# A nanobody against Immunity protein 51, one side chain at a time

Our starting design was a 120-residue nanobody, modelled against the strands and neighbouring loops of bacterial Immunity protein 51.

The target: MSKQNFEETIKPFFWIDHEDSASVCLNVGEYKTEIFETRAEEGFEGNGYDWASLAKVFLEEKQPNLAEIINFDPEGSMYCVYSSDKEALKEFSLKFKEACENEVLINDLFSRAELD

The starting binder: EVQLLESGGGEVQPGGSLRLSCAASGFTVSRYRMSWYRQAPGKQREWVSVIFKSGGQFYAESVKGRFTISRDNAKNTLYLQMSSLRAEDTAVYYCAREEIINGELIAHSWGQGTLVTVKP

A model of the two together, with the target as the first chain:
Amino acid sequence: MSKQNFEETIKPFFWIDHEDSASVCLNVGEYKTEIFETRAEEGFEGNGYDWASLAKVFLEEKQPNLAEIINFDPEGSMYCVYSSDKEALKEFSLKFKEACENEVLINDLFSRAELD
Amino acid sequence: EVQLLESGGGEVQPGGSLRLSCAASGFTVSRYRMSWYRQAPGKQREWVSVIFKSGGQFYAESVKGRFTISRDNAKNTLYLQMSSLRAEDTAVYYCAREEIINGELIAHSWGQGTLVTVKP
């Protein structure tokens, strides 16, 4: 998949390239906020840490071979993952985006997310 | 006022070691992605190493295994421990605070840098 096709496919996540590493980030508060509403009474707000908690469940259950390769660096307003293995980061991000678009799957994964 | 003050550079023989320091003021280093860059005379500035807010550390291939980035949050200071130094490591070294603004990574280097010279 070309770089341009990859970046279009993962929107609204976006790619930040930095020489020997890269990041994939999301400005939170608009995309798929309804996921986090299902557990709002527990304290989930849909912030960057909540997105990271969801993505960690996805990583552990669906992409465990990438667990030592994919790293999380969230902020309150931004979800962020990074790696020096750019191809693994692309694979993770494509599959996570796909999971986010699958309502049944993503809600099931979120049911096991830990509040940070 | 945000400041970054690099120190610890000097002349060393090939194979030698140096520790660079970057004292920060006006912000907390642990709340930002922090990096080292270097610029040799007549060359473009190149990335050397980064430490993420979460503590993850990455290195340019040319320095991997020889350089170690770290931080001391109590002193609000970033470090670069350099070992097995080579002539090609000769450069002015800058620390930077990295931010993502409008989907782009911006590296802010405000200091004068510190010169490392590895003698032939």

Numbering runs sequentially along each chain, not by an antibody scheme. Every structure here was computed, and each mutation's effect was inferred from those predictions rather than measured.

In CDR1, R33 hydrogen-bonded to target S23. In CDR2, F52, K53 and S54 gathered around target D73, while F58 rested on target Y82 and S84. Framework W47 lay against target H18 and E19, and I100 in CDR3 met a hydrophobic patch. We will compare each variant with the incumbent, the best design so far.

## 1. R33T

Threonine replaced the CDR1 arginine that bonded to target S23. Following R33T, predicted binding was greatly reduced. No reliable pose emerged, but threonine was plausibly too short to reach that serine.

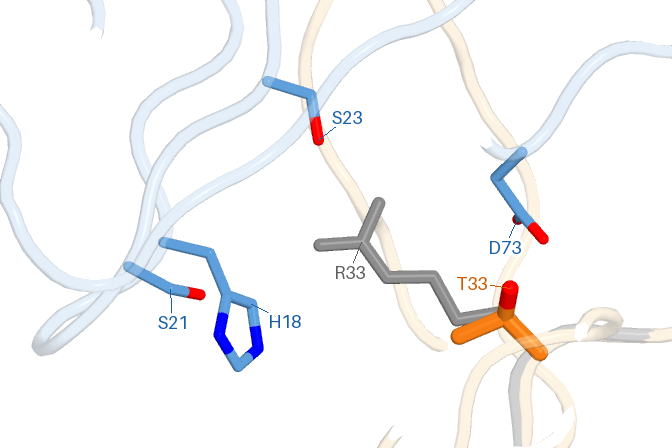
R33T laid onto the incumbent's pose, with the old side chain gray, the new one orange, and target H18, S21, S23 and D73 blue. Throughout, dashed lines are the polar contacts of just the one model drawn; the text counts only contacts that most of the models share.

## 2. R33S

The same arginine, partner to target S23, became serine. Compared with the incumbent, R33S was predicted to reduce affinity sharply, and its placement was uncertain. Apparently neither small hydroxyl residue could replace arginine's reach or charge.

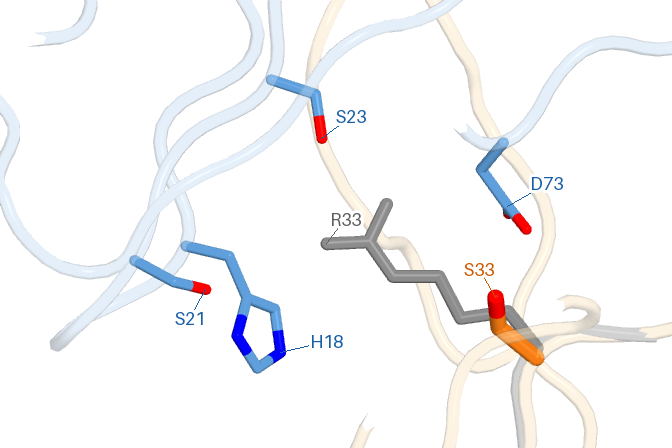
R33S superimposed on the incumbent's pose, near target H18, S21, S23 and D73.

## 3. F52R

In CDR2, the phenylalanine pressing against target D73 and Y82 became arginine. This mutation was predicted to be highly detrimental to binding. The complex could not be modelled confidently; even beside an aspartate, positive charge seemed a poor trade for ring packing.

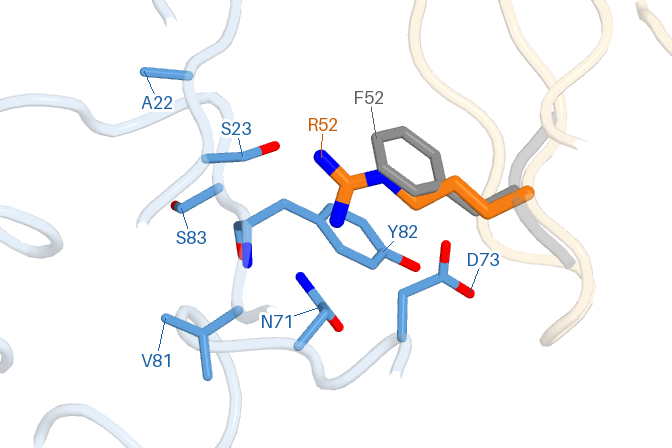
F52R laid onto the incumbent's pose, with target residues including S23, D73 and Y82.

## 4. Y59K

Lysine replaced a CDR2 tyrosine that only grazed target D20. The computed result was weaker binding, without a dependable pose. So marginal a contact did not explain the loss.

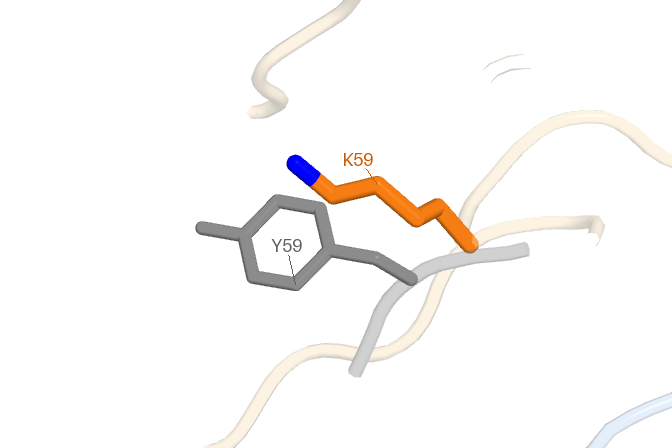
Y59K, with no target residue close enough to draw.

## 5. I100D

Over in CDR3, aspartate replaced the isoleucine nestled against target F14, I16 and M78. Following I100D, modelled binding fell steeply. The new contacts were uncertain, but burying a carboxylate among hydrophobic side chains probably cost it its water without supplying a partner.

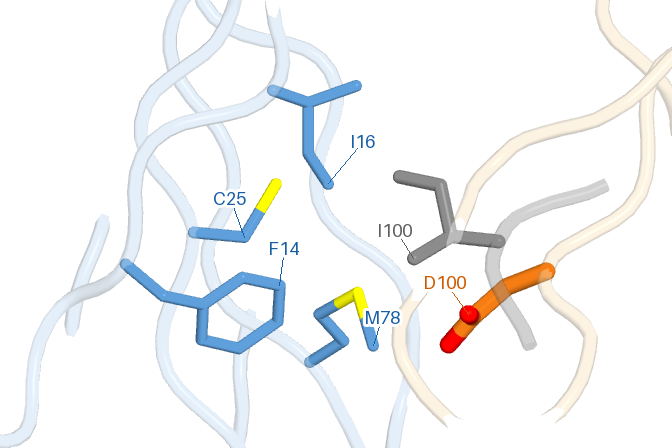
I100D overlaid on the incumbent's pose, beside target F14, I16, C25 and M78.

## 6. K53H

Binder K53 formed salt bridges with target D73 and E75, and its backbone also bonded to D73. Histidine here was predicted to reduce affinity severely, leaving no trustworthy pose. Being shorter and mostly neutral, it likely suited this acidic loop poorly.

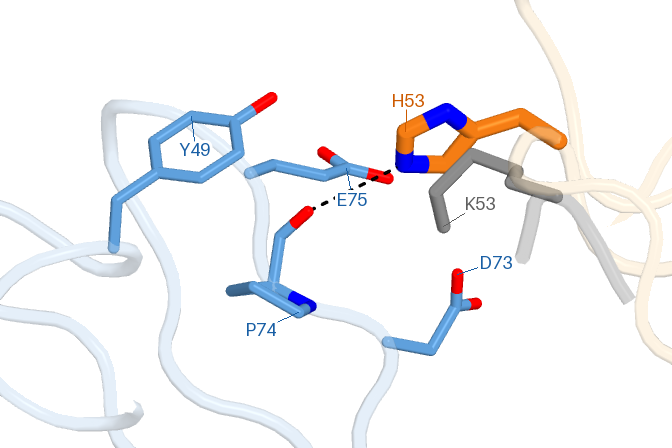
K53H with target Y49, D73, P74 and E75.

## 7. E98S

Serine replaced a CDR3 glutamate that just brushed target H18. Applied to this binder, E98S was predicted to be very damaging to binding. No clear pose resulted, and the direct contacts offered little explanation; perhaps glutamate helped organize the binder's own surface.

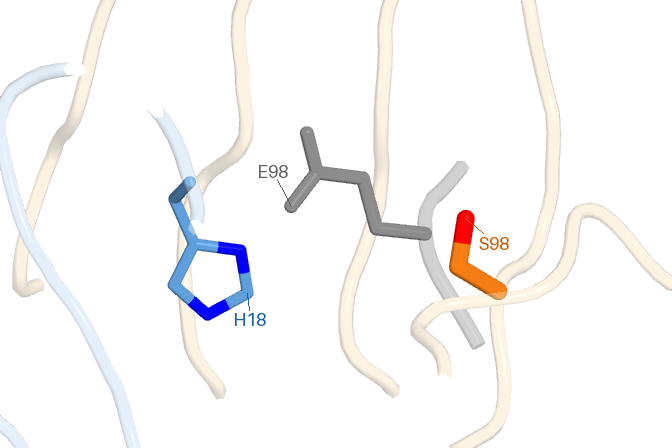
E98S beside target H18.

## 8. S54N

Back in CDR2, asparagine replaced the serine that hydrogen-bonded to target D73 and Y82. The computation gave weaker binding and an uncertain placement. Asparagine can form hydrogen bonds too, but its larger amide may have fitted less well.

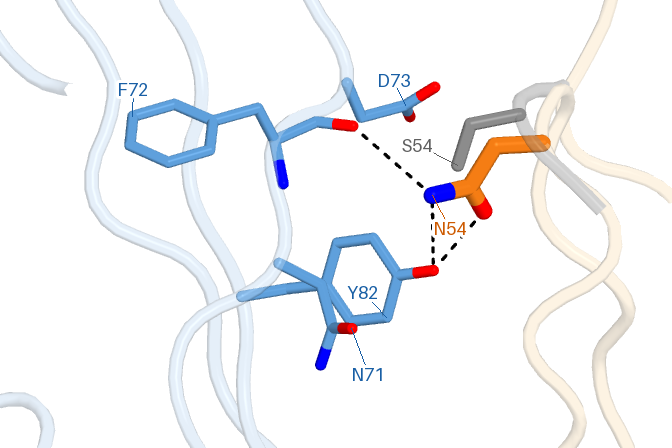
S54N with target N71, F72, D73 and Y82.

## 9. F58T

Threonine replaced the CDR2 ring lying on target Y82 and S84. Following F58T, predicted binding was essentially unaltered, so the starting design remained the incumbent.

The threonine touched and hydrogen-bonded to target S21. Binder E61 gained a backbone hydrogen bond to target D20, although their negative charges came close, and binder S54 lost its bond to target Y82. These gains and losses may have cancelled.

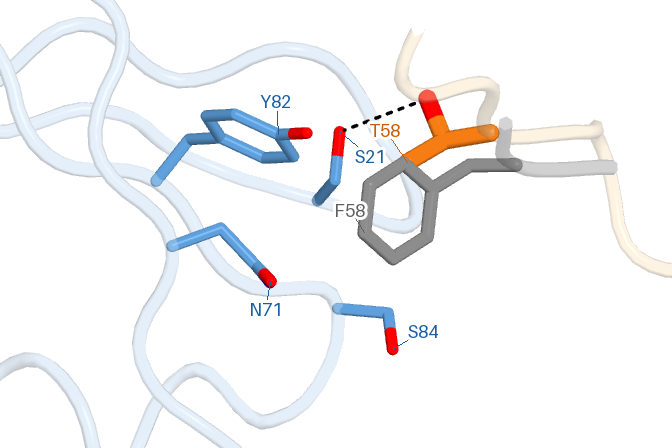
F58T with target S21, N71, Y82 and S84.

## 10. L105Q

Glutamine replaced a CDR3 leucine that scarcely reached target I16 and H18. Compared with the incumbent, L105Q was predicted to enhance affinity, and it was carried forward.

The glutamine settled against target H18 and hydrogen-bonded to it, while binder R33 gained a salt bridge with target D73. The amide probably helped by offering histidine a polar partner, which leucine's side chain could not.

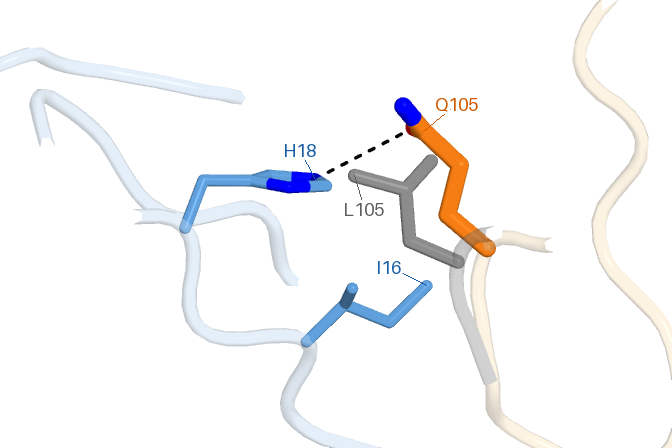
L105Q beside target I16 and H18.

## 11. F58L

In the new incumbent, binder F58 contacted target D20, S21, Y82 and S84. Applied here, a mutation to leucine was predicted to be strongly detrimental to binding. With no reliable pose, we can only suspect that this version of the binder leaned on the ring's broad contact.

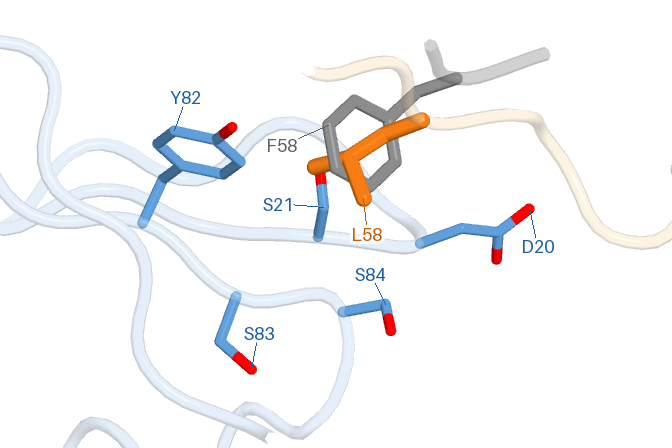
F58L with target D20, S21, Y82, S83 and S84.

## 12. F58Q

Glutamine replaced the same ring, between target D20, S21, Y82 and S84. Computed binding was much weaker, and the arrangement was unresolved. A flexible polar chain may have been a poor substitute for that packing surface.

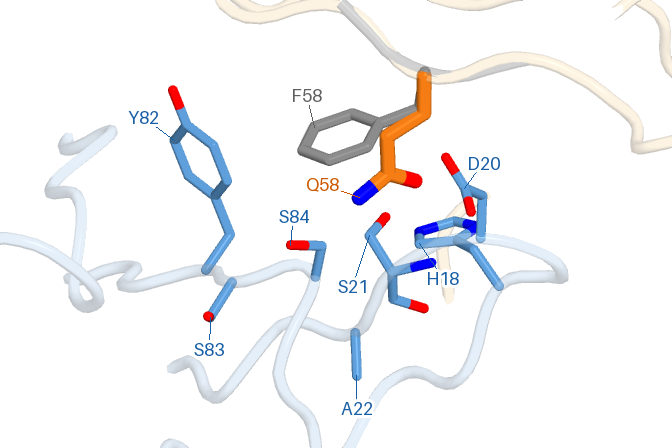
F58Q laid onto the incumbent's pose, with target residues including D20, S21, Y82 and S84.

## 13. F58W

Tryptophan enlarged the aromatic side chain resting on target Y82 and its neighbours. Following F58W, expected binding dropped sharply, with no convincing pose. Aromatic character alone seemed insufficient, and the indole may have crowded the site.

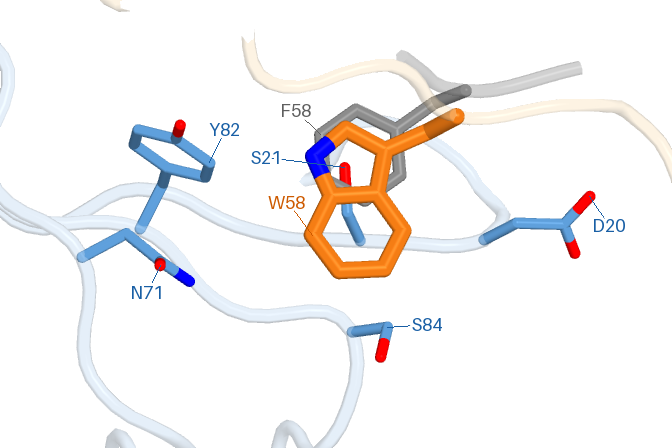
F58W with target D20, S21, N71, Y82 and S84.

## 14. F58N

Asparagine put a short amide where phenylalanine had met target D20, S21, Y82 and S84. Relative to the incumbent, F58N was predicted to reduce affinity greatly. Its contacts could not be assigned. Lost packing may have contributed, though threonine's earlier result argued against a simple rule of size or polarity.

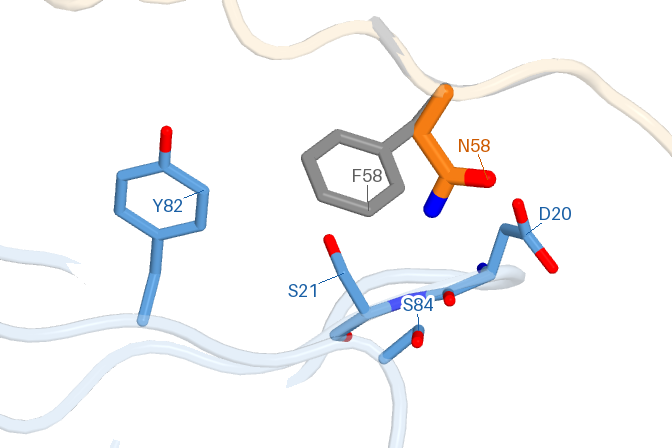
F58N overlaid on the incumbent's pose, near target D20, S21, Y82 and S84.

## 15. F52Y

This mutation added a hydroxyl to the CDR2 ring against target D73 and Y82. It was predicted to be severely detrimental to binding, and the binder could not be placed with confidence. Taken with F52R, this suggested a snug site with little tolerance for a longer, polar-tipped side chain.

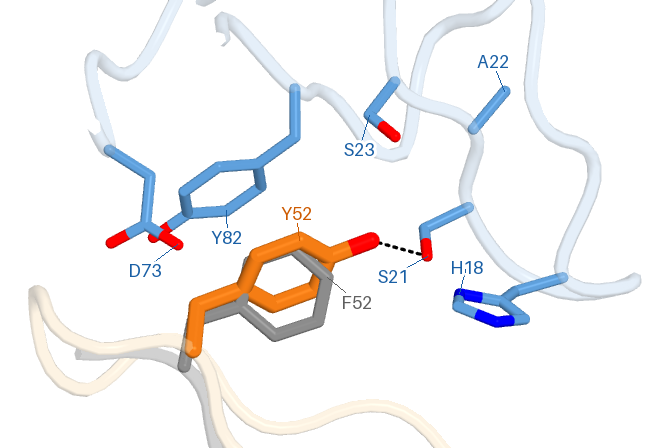
F52Y with target residues including S21, S23, D73 and Y82.

## 16. G103E

Glutamate replaced a CDR3 glycine that skimmed target F14, W15 and I16. The computation gave much tighter binding, and G103E joined L105Q in the incumbent.

The new side chain lay against target F14, with no salt bridge appearing. Its methylene groups may have supplied packing that glycine lacked, and replacing glycine may also have steadied the loop.

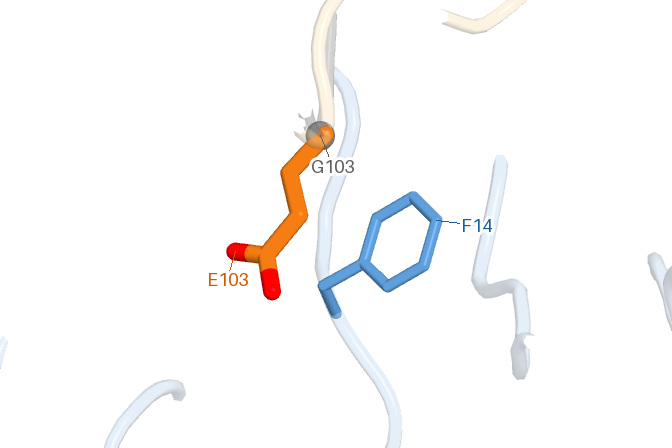
G103E beside target F14.

## 17. F58L

With L105Q and G103E in place, leucine again replaced the phenylalanine contacting target D20, S21, Y82 and S84. Following F58L, predicted binding was enhanced, and the mutation was kept.

Leucine retained the packing against target Y82. Binder Y37 gained a hydrogen bond to target H18, while binder W47 and K53 picked up packing against target D20 and E75, respectively. Hydrogen bonds were lost from binder S54 and the G56 backbone to target Y82, and from the binder's Y59 backbone to target D20. Perhaps E103 let the interface resettle around a smaller side chain, though the contacts alone did not explain the reversal.

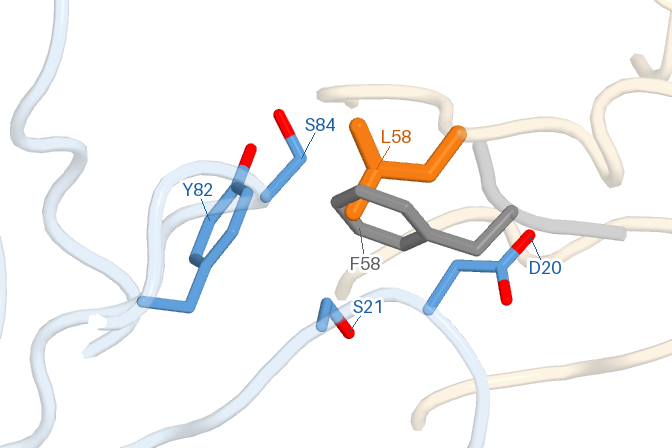
F58L with target D20, S21, Y82 and S84.

## The best design and what the target wants

The best design carried L105Q, G103E and F58L. It had a confidently modelled interface and ranked far above the start in predicted binding.

Its sequence: EVQLLESGGGEVQPGGSLRLSCAASGFTVSRYRMSWYRQAPGKQREWVSVIFKSGGQLYAESVKGRFTISRDNAKNTLYLQMSSLRAEDTAVYYCAREEIINEEQIAHSWGQGTLVTVKP

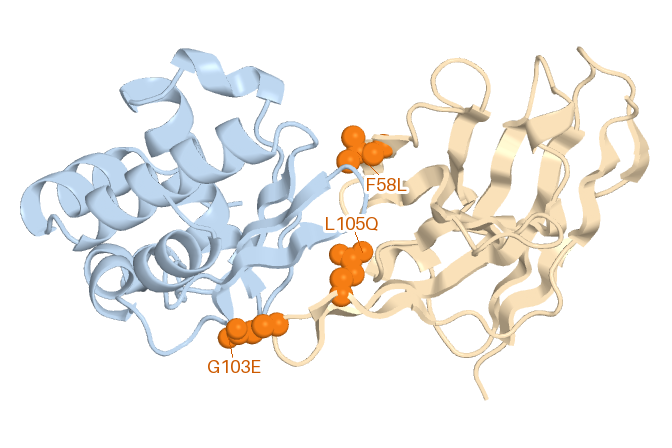
The final complex, with the target pale blue, the binder pale orange, and binder L58, E103 and Q105 as orange spheres.

So what should we take away? Around the target's acidic D73–E75 loop, the predictions favored long, positive side chains at binder positions 33 and 53, phenylalanine at 52 and a small hydroxyl at 54. Along the target's strands, they favored hydrophobic I100 against target F14, I16 and M78, glutamate over glycine at 103 to reach target F14, and an amide at 105 for target H18.

Binder position 58 depended on context: leucine against target Y82 was favored only once E103 was present, so a rejected mutation can be worth revisiting. The predictions argued against shortening binder R33, replacing K53 with histidine, enlarging F52 or S54, and putting an acid at 100. They also favored keeping binder Y59 and E98, however little those residues seemed to touch the target.